# A nanobody against a thioredoxin-like fold protein

A phenylalanine on a β-strand marks the binding site of this target, a thioredoxin-like fold domain-containing protein from Flavobacteriales. A lysine and a serine flank it, and a helix lies nearby. The binder is a nanobody that approaches with its CDR2 and CDR3 loops.

Target sequence: MKNWLFLLFCLTFTFVQAQFDLKDFNQQFKQNSKPIFLYFSTDWCGVCKIQEKEIEKHPTIKSKLNTDFYYIKLNGESEEVIEFLDQKYQPNSQNKTHSFVTEFVPNKDIAFPLWIILDENLEVLGKFSGLIKKKNFEQLFIQIKKE

Starting nanobody: QVQLVESGGGLVQAGDSLRLSCAASGRTDSIAAMAWFRQAPGKEREFVAAISWSLGFTYYADSVRGRFTISKDNAKNTVNLRMNSLKSEDTAIYYCAASLSDYIDGNNPGARWDYWGQGTQVTVSS

Computed backbone of the complex, before any changes:
Amino acid sequence: MKNWLFLLFCLTFTFVQAQFDLKDFNQQFKQNSKPIFLYFSTDWCGVCKIQEKEIEKHPTIKSKLNTDFYYIKLNGESEEVIEFLDQKYQPNSQNKTHSFVTEFVPNKDIAFPLWIILDENLEVLGKFSGLIKKKNFEQLFIQIKKE
Amino acid sequence: QVQLVESGGGLVQAGDSLRLSCAASGRTDSIAAMAWFRQAPGKEREFVAAISWSLGFTYYADSVRGRFTISKDNAKNTVNLRMNSLKSEDTAIYYCAASLSDYIDGNNPGARWDYWGQGTQVTVSS
């Protein structure tokens, strides 16, 4: 009986850790505003796995995403509350797509992977679905610095 | 309220280059993205390339990636398609399209285009 209670406690601790990571971004952004790459994926999305491998195999791209910008990877079908800066977004009880995703793209139009690019003032610079390859990232990084 | 007029089509040899242009007129300040599509004889119209207005982000069909380049003009009313290393399979009517939506769906790039041009013929002979 005690081992079963310990396992349940570990599961709840895991959920708390996921929310804590987004709180670190919230604090960092308020201290140092930089453009944001929001990346939405799902567990079933094969193209999302290809996208993530594309980033991993190009250390320059991965490094720039993590140093020059905020790169935020989220599950677009998360069942958790997402706190983005000063706002809380609830999971959607009527469909799988999280309400944070539908803030940017109407539910009927959503396709994953979904990229939302924000400037340091939280204005939307771009909304894209699909695979972004190395050369596309390089062009985006240059264009965002000009903005 | 937006009119699109393509130009630059013609007859070329395989391996040649060609530049298409699309001029937009009317309420062009509402355009959020532009694209090129093509339709070969007996085939459905297919996506070629798109460019977003704000970031200049480009998106290409796999069949043209690395050979074609979409760009927007300094005037911002014109979109261009530079077509290099042309093949007979590139023979088609090329259509310009514009969208008022700032969202490009790379998974279904044929959807969400509000305005269309009349098309310009490109013929690539062997």
């Amino acid at each position: 009986m005690k081992n079963w209670l310990f396992l349940l406690f570990c599961l709840t601790f895991t959920f708390v850790q996921a929310q804590f990571d987004l709180k670190d971004f919230n604090q960092q952004f308020k201290q140092n505003s930089k453009p944001i790459f929001l990346y939405f994926s799902t567990d079933w999305c094969g193209v999302c796995k290809i996208q993530e491998k594309e980033i991993e195999k190009h250390p320059t791209i991965k490094s720039k995403l993590n140093t020059d910008f905020y790169y935020i990877k989220l599950n677009g079908e998360s069942e958790e509350v997402i706190e983005f800066l000063d706002q809380k977004y609830q999971p959607n009880s009527q469909n799988k797509t999280h309400s944070f995703v539908t803030e940017f793209v109407p539910n009927k139009d959503i396709a994953f992977p979904l990229w939302i690019i924000l400037d340091e003032n939280l204005e939307v610079l771009g909304k894209f679905s699909g695979l972004i390859k190395k050369k596309n990232f390089e062009q985006l990084f240059i264009q965002i610095k000009k903005e | 309220q937006v009119q699109l007029v393509e130009s630059g089509g013609g007859l070329v040899q395989a391996g040649d280059s060609l530049r298409l242009s699309c001029a937009a007129s009317g309420r062009t300040d509402s355009i959020a993205a532009m694209a090129w599509f093509r339709q070969a004889p007996g085939k459905e119209r297919e996506f070629v390339a798109a460019i977003s207005w704000s970031l200049g982000f480009t998106y290409y069909a796999d069949s043209v990636r690395g050979r074609f380049t979409i760009s927007k003009d300094n005037a911002k009313n014109t979109v261009n398609l530079r077509m290099n290393s042309l093949k007979s399979e590139d023979t088609a009517i090329y259509y310009c399209a514009a969208s008022l939506s700032d969202y490009i769906d790379g998974n279904n790039p044929g959807a969400r285009w509000d305005y269309w041009g009349q098309g310009t013929q490109v013929t690539v002979s062997s």

Every statement about binding rests on how interfaces are rated in computed structures, with nothing measured. Numbering runs sequentially along each chain, without an antibody scheme, and residues belong to the binder unless assigned to the target.

At the outset, CDR3 pairs with the target strand at Lys127, Phe128 and Ser129, while Leu55 and Phe57 of CDR2 rest against target Leu140 in the helix. Each step is compared with the reference, the best design up to that point.

Step 1. With p.Ile104Phe and p.Asp105Asn in CDR3, the nanobody is predicted to bind more tightly and becomes the reference. Phe104 keeps the backbone hydrogen bonds to target Lys127 and Ser129 but lacks isoleucine's packing against target Phe128. Asn105 bonds to target Ser129 as aspartate did, without the charge. These contacts do not explain the gain.

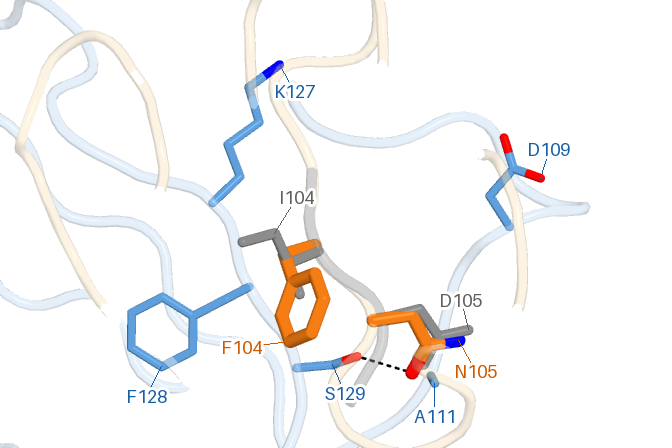
The swaps p.Ile104Phe and p.Asp105Asn near target Lys127, Phe128 and Ser129, with old side chains gray, new ones orange and target residues blue. Each close-up shows one of several predicted models, with close polar atoms joined by dashes; the text counts only contacts that most of the models share.

Step 2. The pair p.Leu55Phe and p.Asn105Arg makes binding far less likely, by the model, and is dropped. Leu55 lay against target Leu125 and Asn105 bonded to target Ser129, but the variant has no reliable placement. Either larger side chain might crowd the interface.

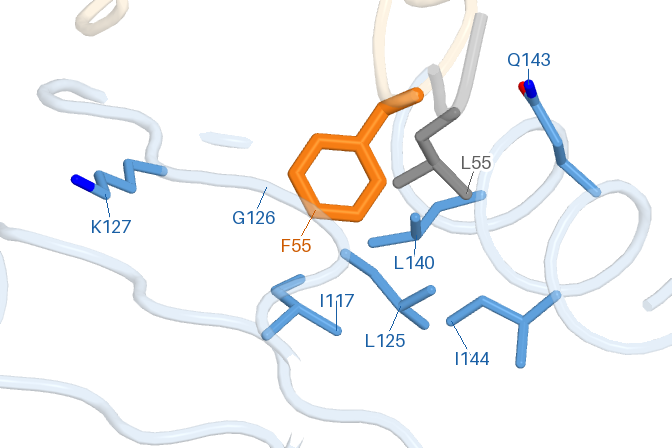
The swap p.Leu55Phe with target Leu125, Leu140 and Gln143.

Step 3. On its own, p.Asp102Pro in CDR3 gives much weaker predicted binding, so the reference stands. Asp102 lay along target Lys127 and formed a salt bridge with it. Proline removes the charge and restricts the backbone, and either could explain why no dependable complex emerges.

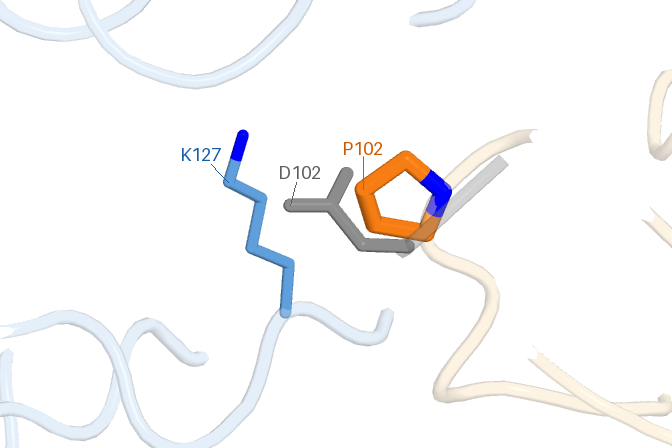
The swap p.Asp102Pro, laid onto the earlier design's pose, with target Lys127.

Step 4. Combining p.Leu55Phe with p.Phe104Leu yields a design predicted to bind far more weakly, which is set aside. The model cannot dock it with confidence, so the fate of the contacts with target Leu125 and the strand is unknown. Phe55 is shared with step 2, which casts suspicion on its ring.

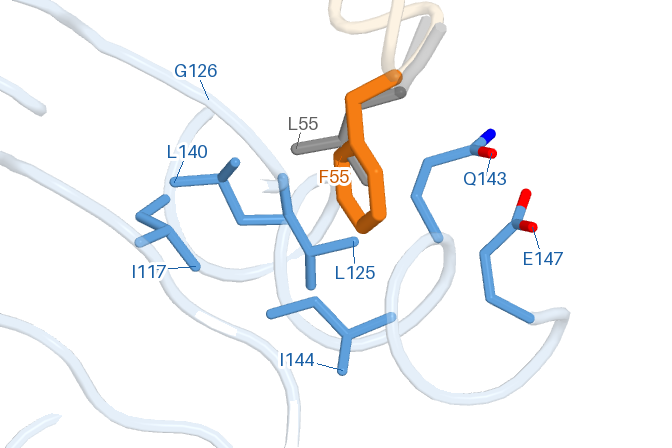
The swap p.Leu55Phe with target Leu125, Leu140 and Ile144.

Step 5. After p.Asp102Glu and p.Tyr103Ile, the modelled chance of binding falls sharply, and neither swap is kept. Tyr103 touched target Val105, Asp109, Leu114 and the strand, and made hydrogen bonds to target Ser129 and nearby backbone. The new arrangement is too uncertain to read. Glutamate's extra length or isoleucine's branching next to the backbone could be responsible.

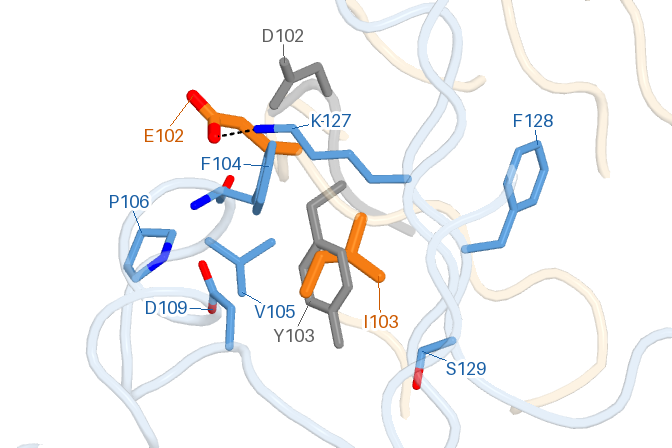
The swaps p.Asp102Glu and p.Tyr103Ile with target Val105, Asp109 and Lys127 to Ser129.

Step 6. The swaps p.Phe104Leu and p.Asn105Asp leave predicted binding about level, and the reference stays. Leu104 preserves the strand pairing and packs against target Phe128, while Asp105 retains the bond to target Ser129. Since leucine is tolerated here, Phe55 becomes the likelier cause of the loss in step 4.

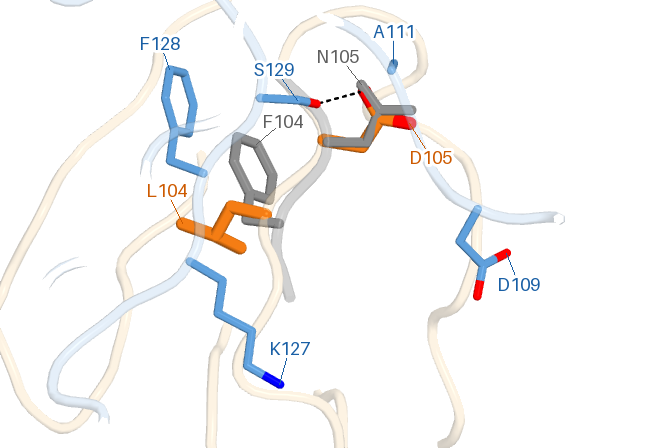
The swaps p.Phe104Leu and p.Asn105Asp with target Lys127, Phe128 and Ser129.

Step 7. A design carrying p.Leu55Ile and p.Gly106Leu is more likely to bind, by the model, and takes over as the reference. Ile55 still touches target Leu125 and also reaches target Glu147. Leu106 keeps glycine's backbone bonding to target Ser129, and the Thr58 backbone gains a hydrogen bond to target Gln139. Better packing or a less flexible CDR3 may help, but the swaps cannot be credited separately.

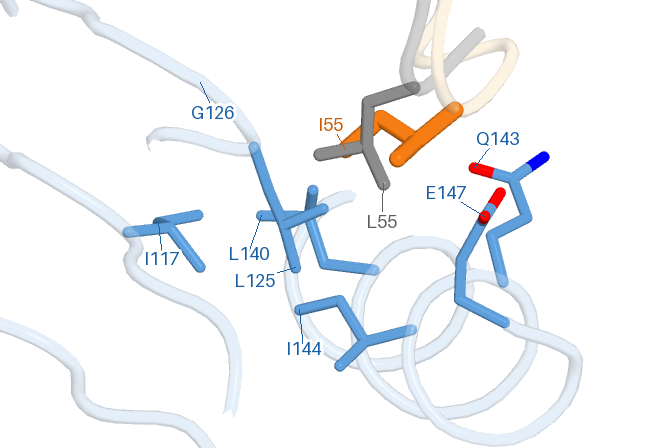
The swap p.Leu55Ile with target Leu125, Leu140 and Glu147.

Step 8. Together, p.Ala33Ile in CDR1 and p.Gly56Asn in CDR2 tighten predicted binding, and both carry forward. Position 33 has no lasting target contact before or after. Gly56 only grazed target Gln139 and Gln143, whereas Asn56 rests against the latter, a plausible polar partner. Asn105 loses its bond to target Ser129. The benefit could come from the added helix contact or from Ile33 supporting the loops.

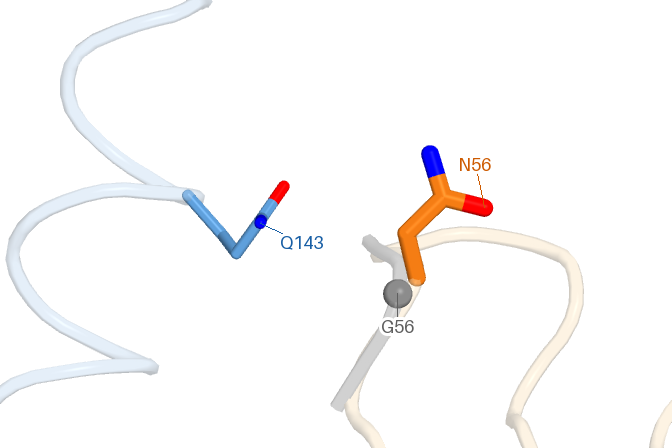
The swap p.Gly56Asn with target Gln143.

Step 9. With p.Asp102Gly and p.Leu106Ile, the nanobody is expected to bind much more weakly, and the reference holds. Ile106 keeps the backbone bonding while its packing shifts from target Ser129 to Phe128. Gly102 loses the salt bridge and scarcely meets target Lys127. That loss is the likelier cause, although the glutamate variant in step 5 suggests that charge alone may not suffice.

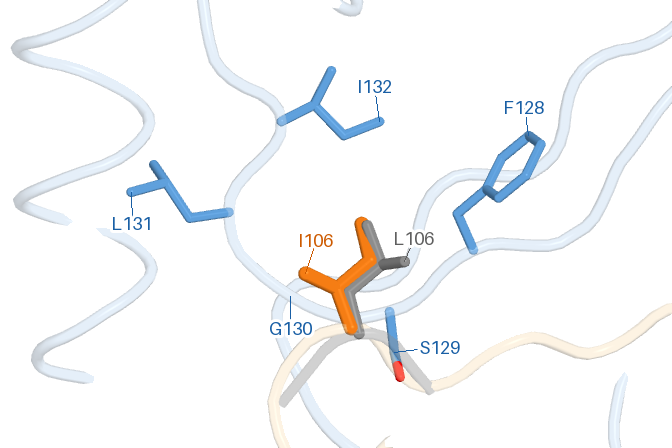
The swap p.Leu106Ile with target Phe128, Ser129 and Gly130.

Step 10. The single CDR3 swap p.Asn107Asp makes no clear difference to predicted binding and is not retained. Asn107 only skimmed the target, while Asp107 packs against target Gly130 and bonds to the backbone of target Leu131. The cost of stripping water from a carboxylate may offset these gains.

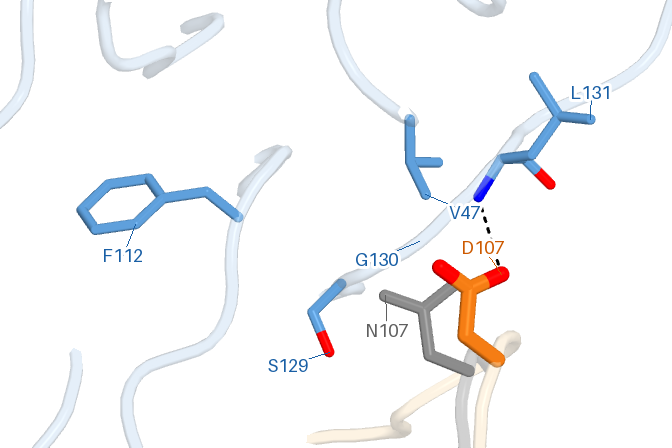
The swap p.Asn107Asp with target Phe112, Gly130 and Leu131.

Step 11. Introducing p.Ser52Leu in CDR2 strengthens predicted binding and sets a new reference. Serine had no consistent contact, but leucine reaches target Phe128. Leu106 now packs against that ring and target Gly130, and Asn105 regains its bond to target Ser129. This isolated swap suggests that covering the ring with a nonpolar side chain is favorable.

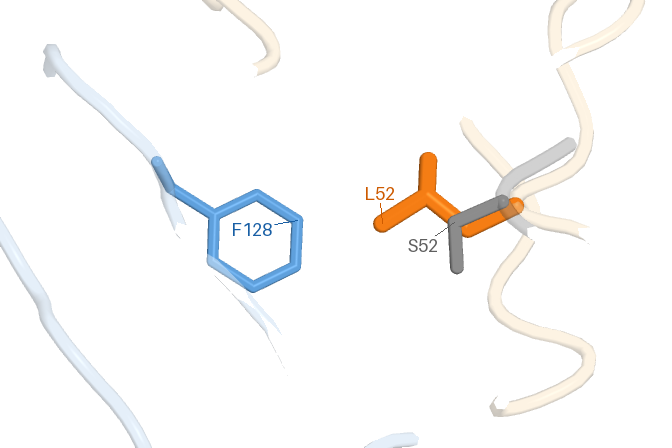
The swap p.Ser52Leu with target Phe128.

Step 12. When p.Asn107Asp is paired with p.Arg112Gln, modelled binding stays much the same, as does the reference. Asp107 repeats its contacts with target Gly130 and Leu131. Gln112 gives up arginine's salt bridge to target Asp109 but also ends its proximity to the like-charged target Lys108. Attraction and repulsion may roughly cancel at this CDR3 position.

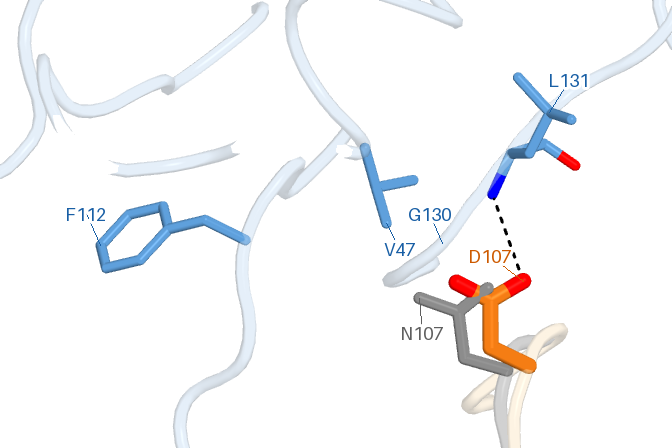
The swap p.Asn107Asp with target Val47, Gly130 and Leu131.

Step 13. The variant with p.Ser54Ala and p.Leu106Trp is predicted to bind more weakly and is discarded. Position 54 only brushes target Leu125 in either form. Trp106 keeps the contacts with target Ser129 and Gly130, but both it and Phe104 lose touch with target Phe128, and the Asn105 hydrogen bond disappears. The bulky indole may disturb packing, though the missing serine hydroxyl could also matter.

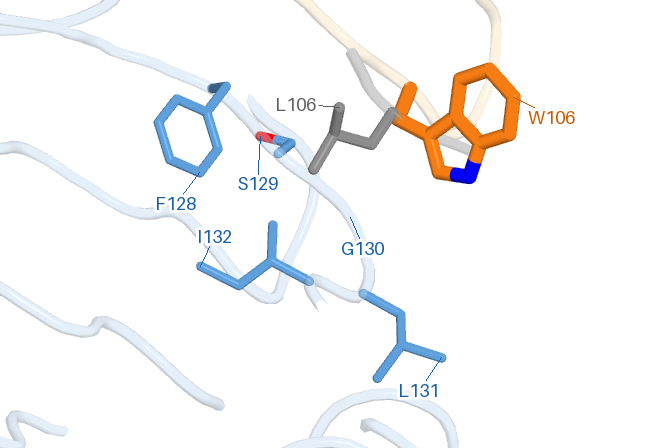
The swap p.Leu106Trp with target Phe128, Ser129 and Gly130.

Step 14. Binding becomes far less likely, by the model, with p.Asn56His and p.Phe57Leu, so neither is adopted. Position 56 has only marginal contact before and after. Phe57 spanned target Phe128, Asn136, Gln139 and Leu140, whereas Leu57 touches target Phe128, Leu140 and Gln143. The hydrogen bonds from Thr58 and Asn105 also vanish. Leucine may be too small to cover the same stretch of helix.

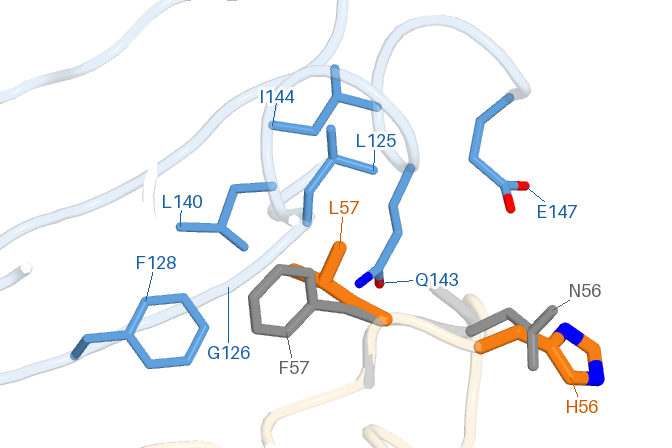
The swaps p.Asn56His and p.Phe57Leu with target Phe128, Leu140 and Gln143, the old binder laid onto the new pose.

Step 15. Pairing p.Leu52Ile with p.Phe57Leu weakens predicted binding, and the reference is unchanged. Ile52 still packs against target Phe128. Leu57 again lets go of target Asn136 and Gln139, and the Thr58 backbone bond is lost, while framework Asp62 gains a salt bridge to target Lys133. The repeated pattern points to the ring at 57, although its removal is never tested alone.

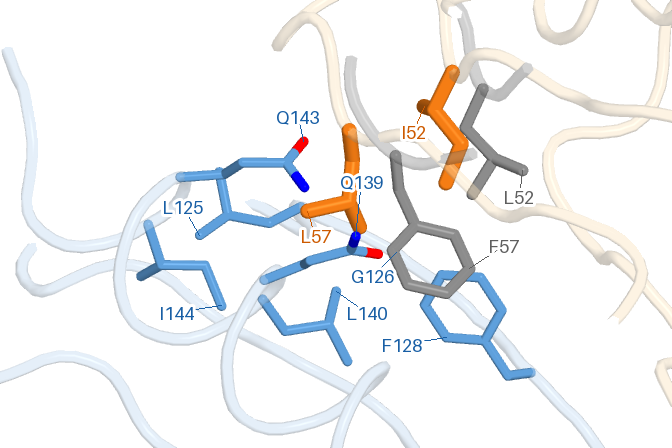
The swaps p.Leu52Ile and p.Phe57Leu with target Phe128, Gln139 and Leu140.

Step 16. With p.Tyr103Leu alone, the nanobody is predicted to bind more tightly, and the swap is kept. Leucine retains packing against target Asp109, Lys127 and Phe128, but gives up tyrosine's hydrogen bonds and its reach to target Val105, Leu114 and Ser129. Asn105 also loses its bond. The contacts do not account for the gain, but it shows that the prediction in step 5 cannot be blamed simply on losing tyrosine.

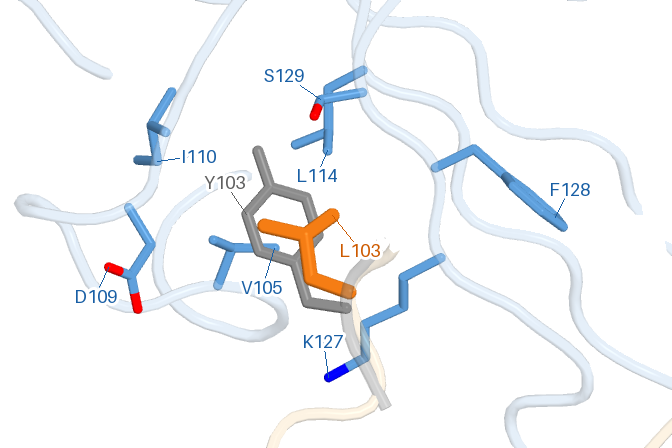
The swap p.Tyr103Leu with target Asp109, Lys127 and Phe128.

The design from step 16 is the best overall, with a confidently modelled interface and far tighter predicted binding than the start. It carries p.Ala33Ile, p.Ser52Leu, p.Leu55Ile, p.Gly56Asn, p.Tyr103Leu, p.Ile104Phe, p.Asp105Asn and p.Gly106Leu.

Final nanobody: QVQLVESGGGLVQAGDSLRLSCAASGRTDSIAIMAWFRQAPGKEREFVAAILWSINFTYYADSVRGRFTISKDNAKNTVNLRMNSLKSEDTAIYYCAASLSDLFNLNNPGARWDYWGQGTQVTVSS

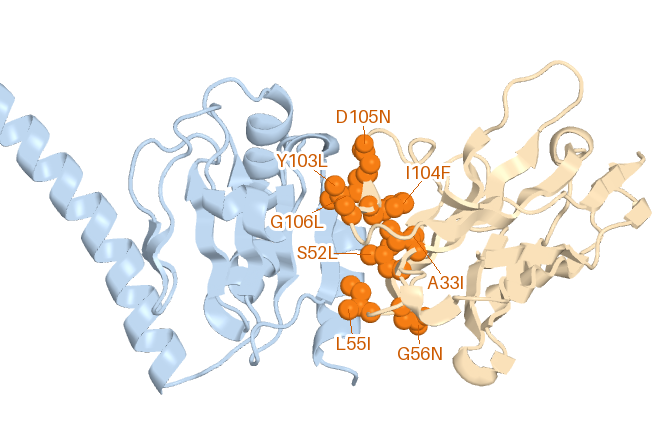
The final complex, with the target pale blue, the binder pale orange and side chains that differ from the start as orange spheres.

The predictions favor a binder that surrounds target Phe128 with nonpolar side chains, here Leu52, Phe57, Leu103, Phe104 and Leu106, while the backbone at 104 and 106 pairs with the target strand. They also favor aspartate at 102 opposite target Lys127, an aliphatic residue at 55 against target Leu125, and an aromatic ring at 57 reaching target Asn136, Gln139 and Leu140. Extra hydrogen bonding at 107 brings no clear benefit, and the salt bridge from 112 appears dispensable. Proline at 102 is disfavored outright. On the evidence of paired swaps, other replacements of Asp102, large rings at 55 or 106, and leucine at 57 are also best avoided.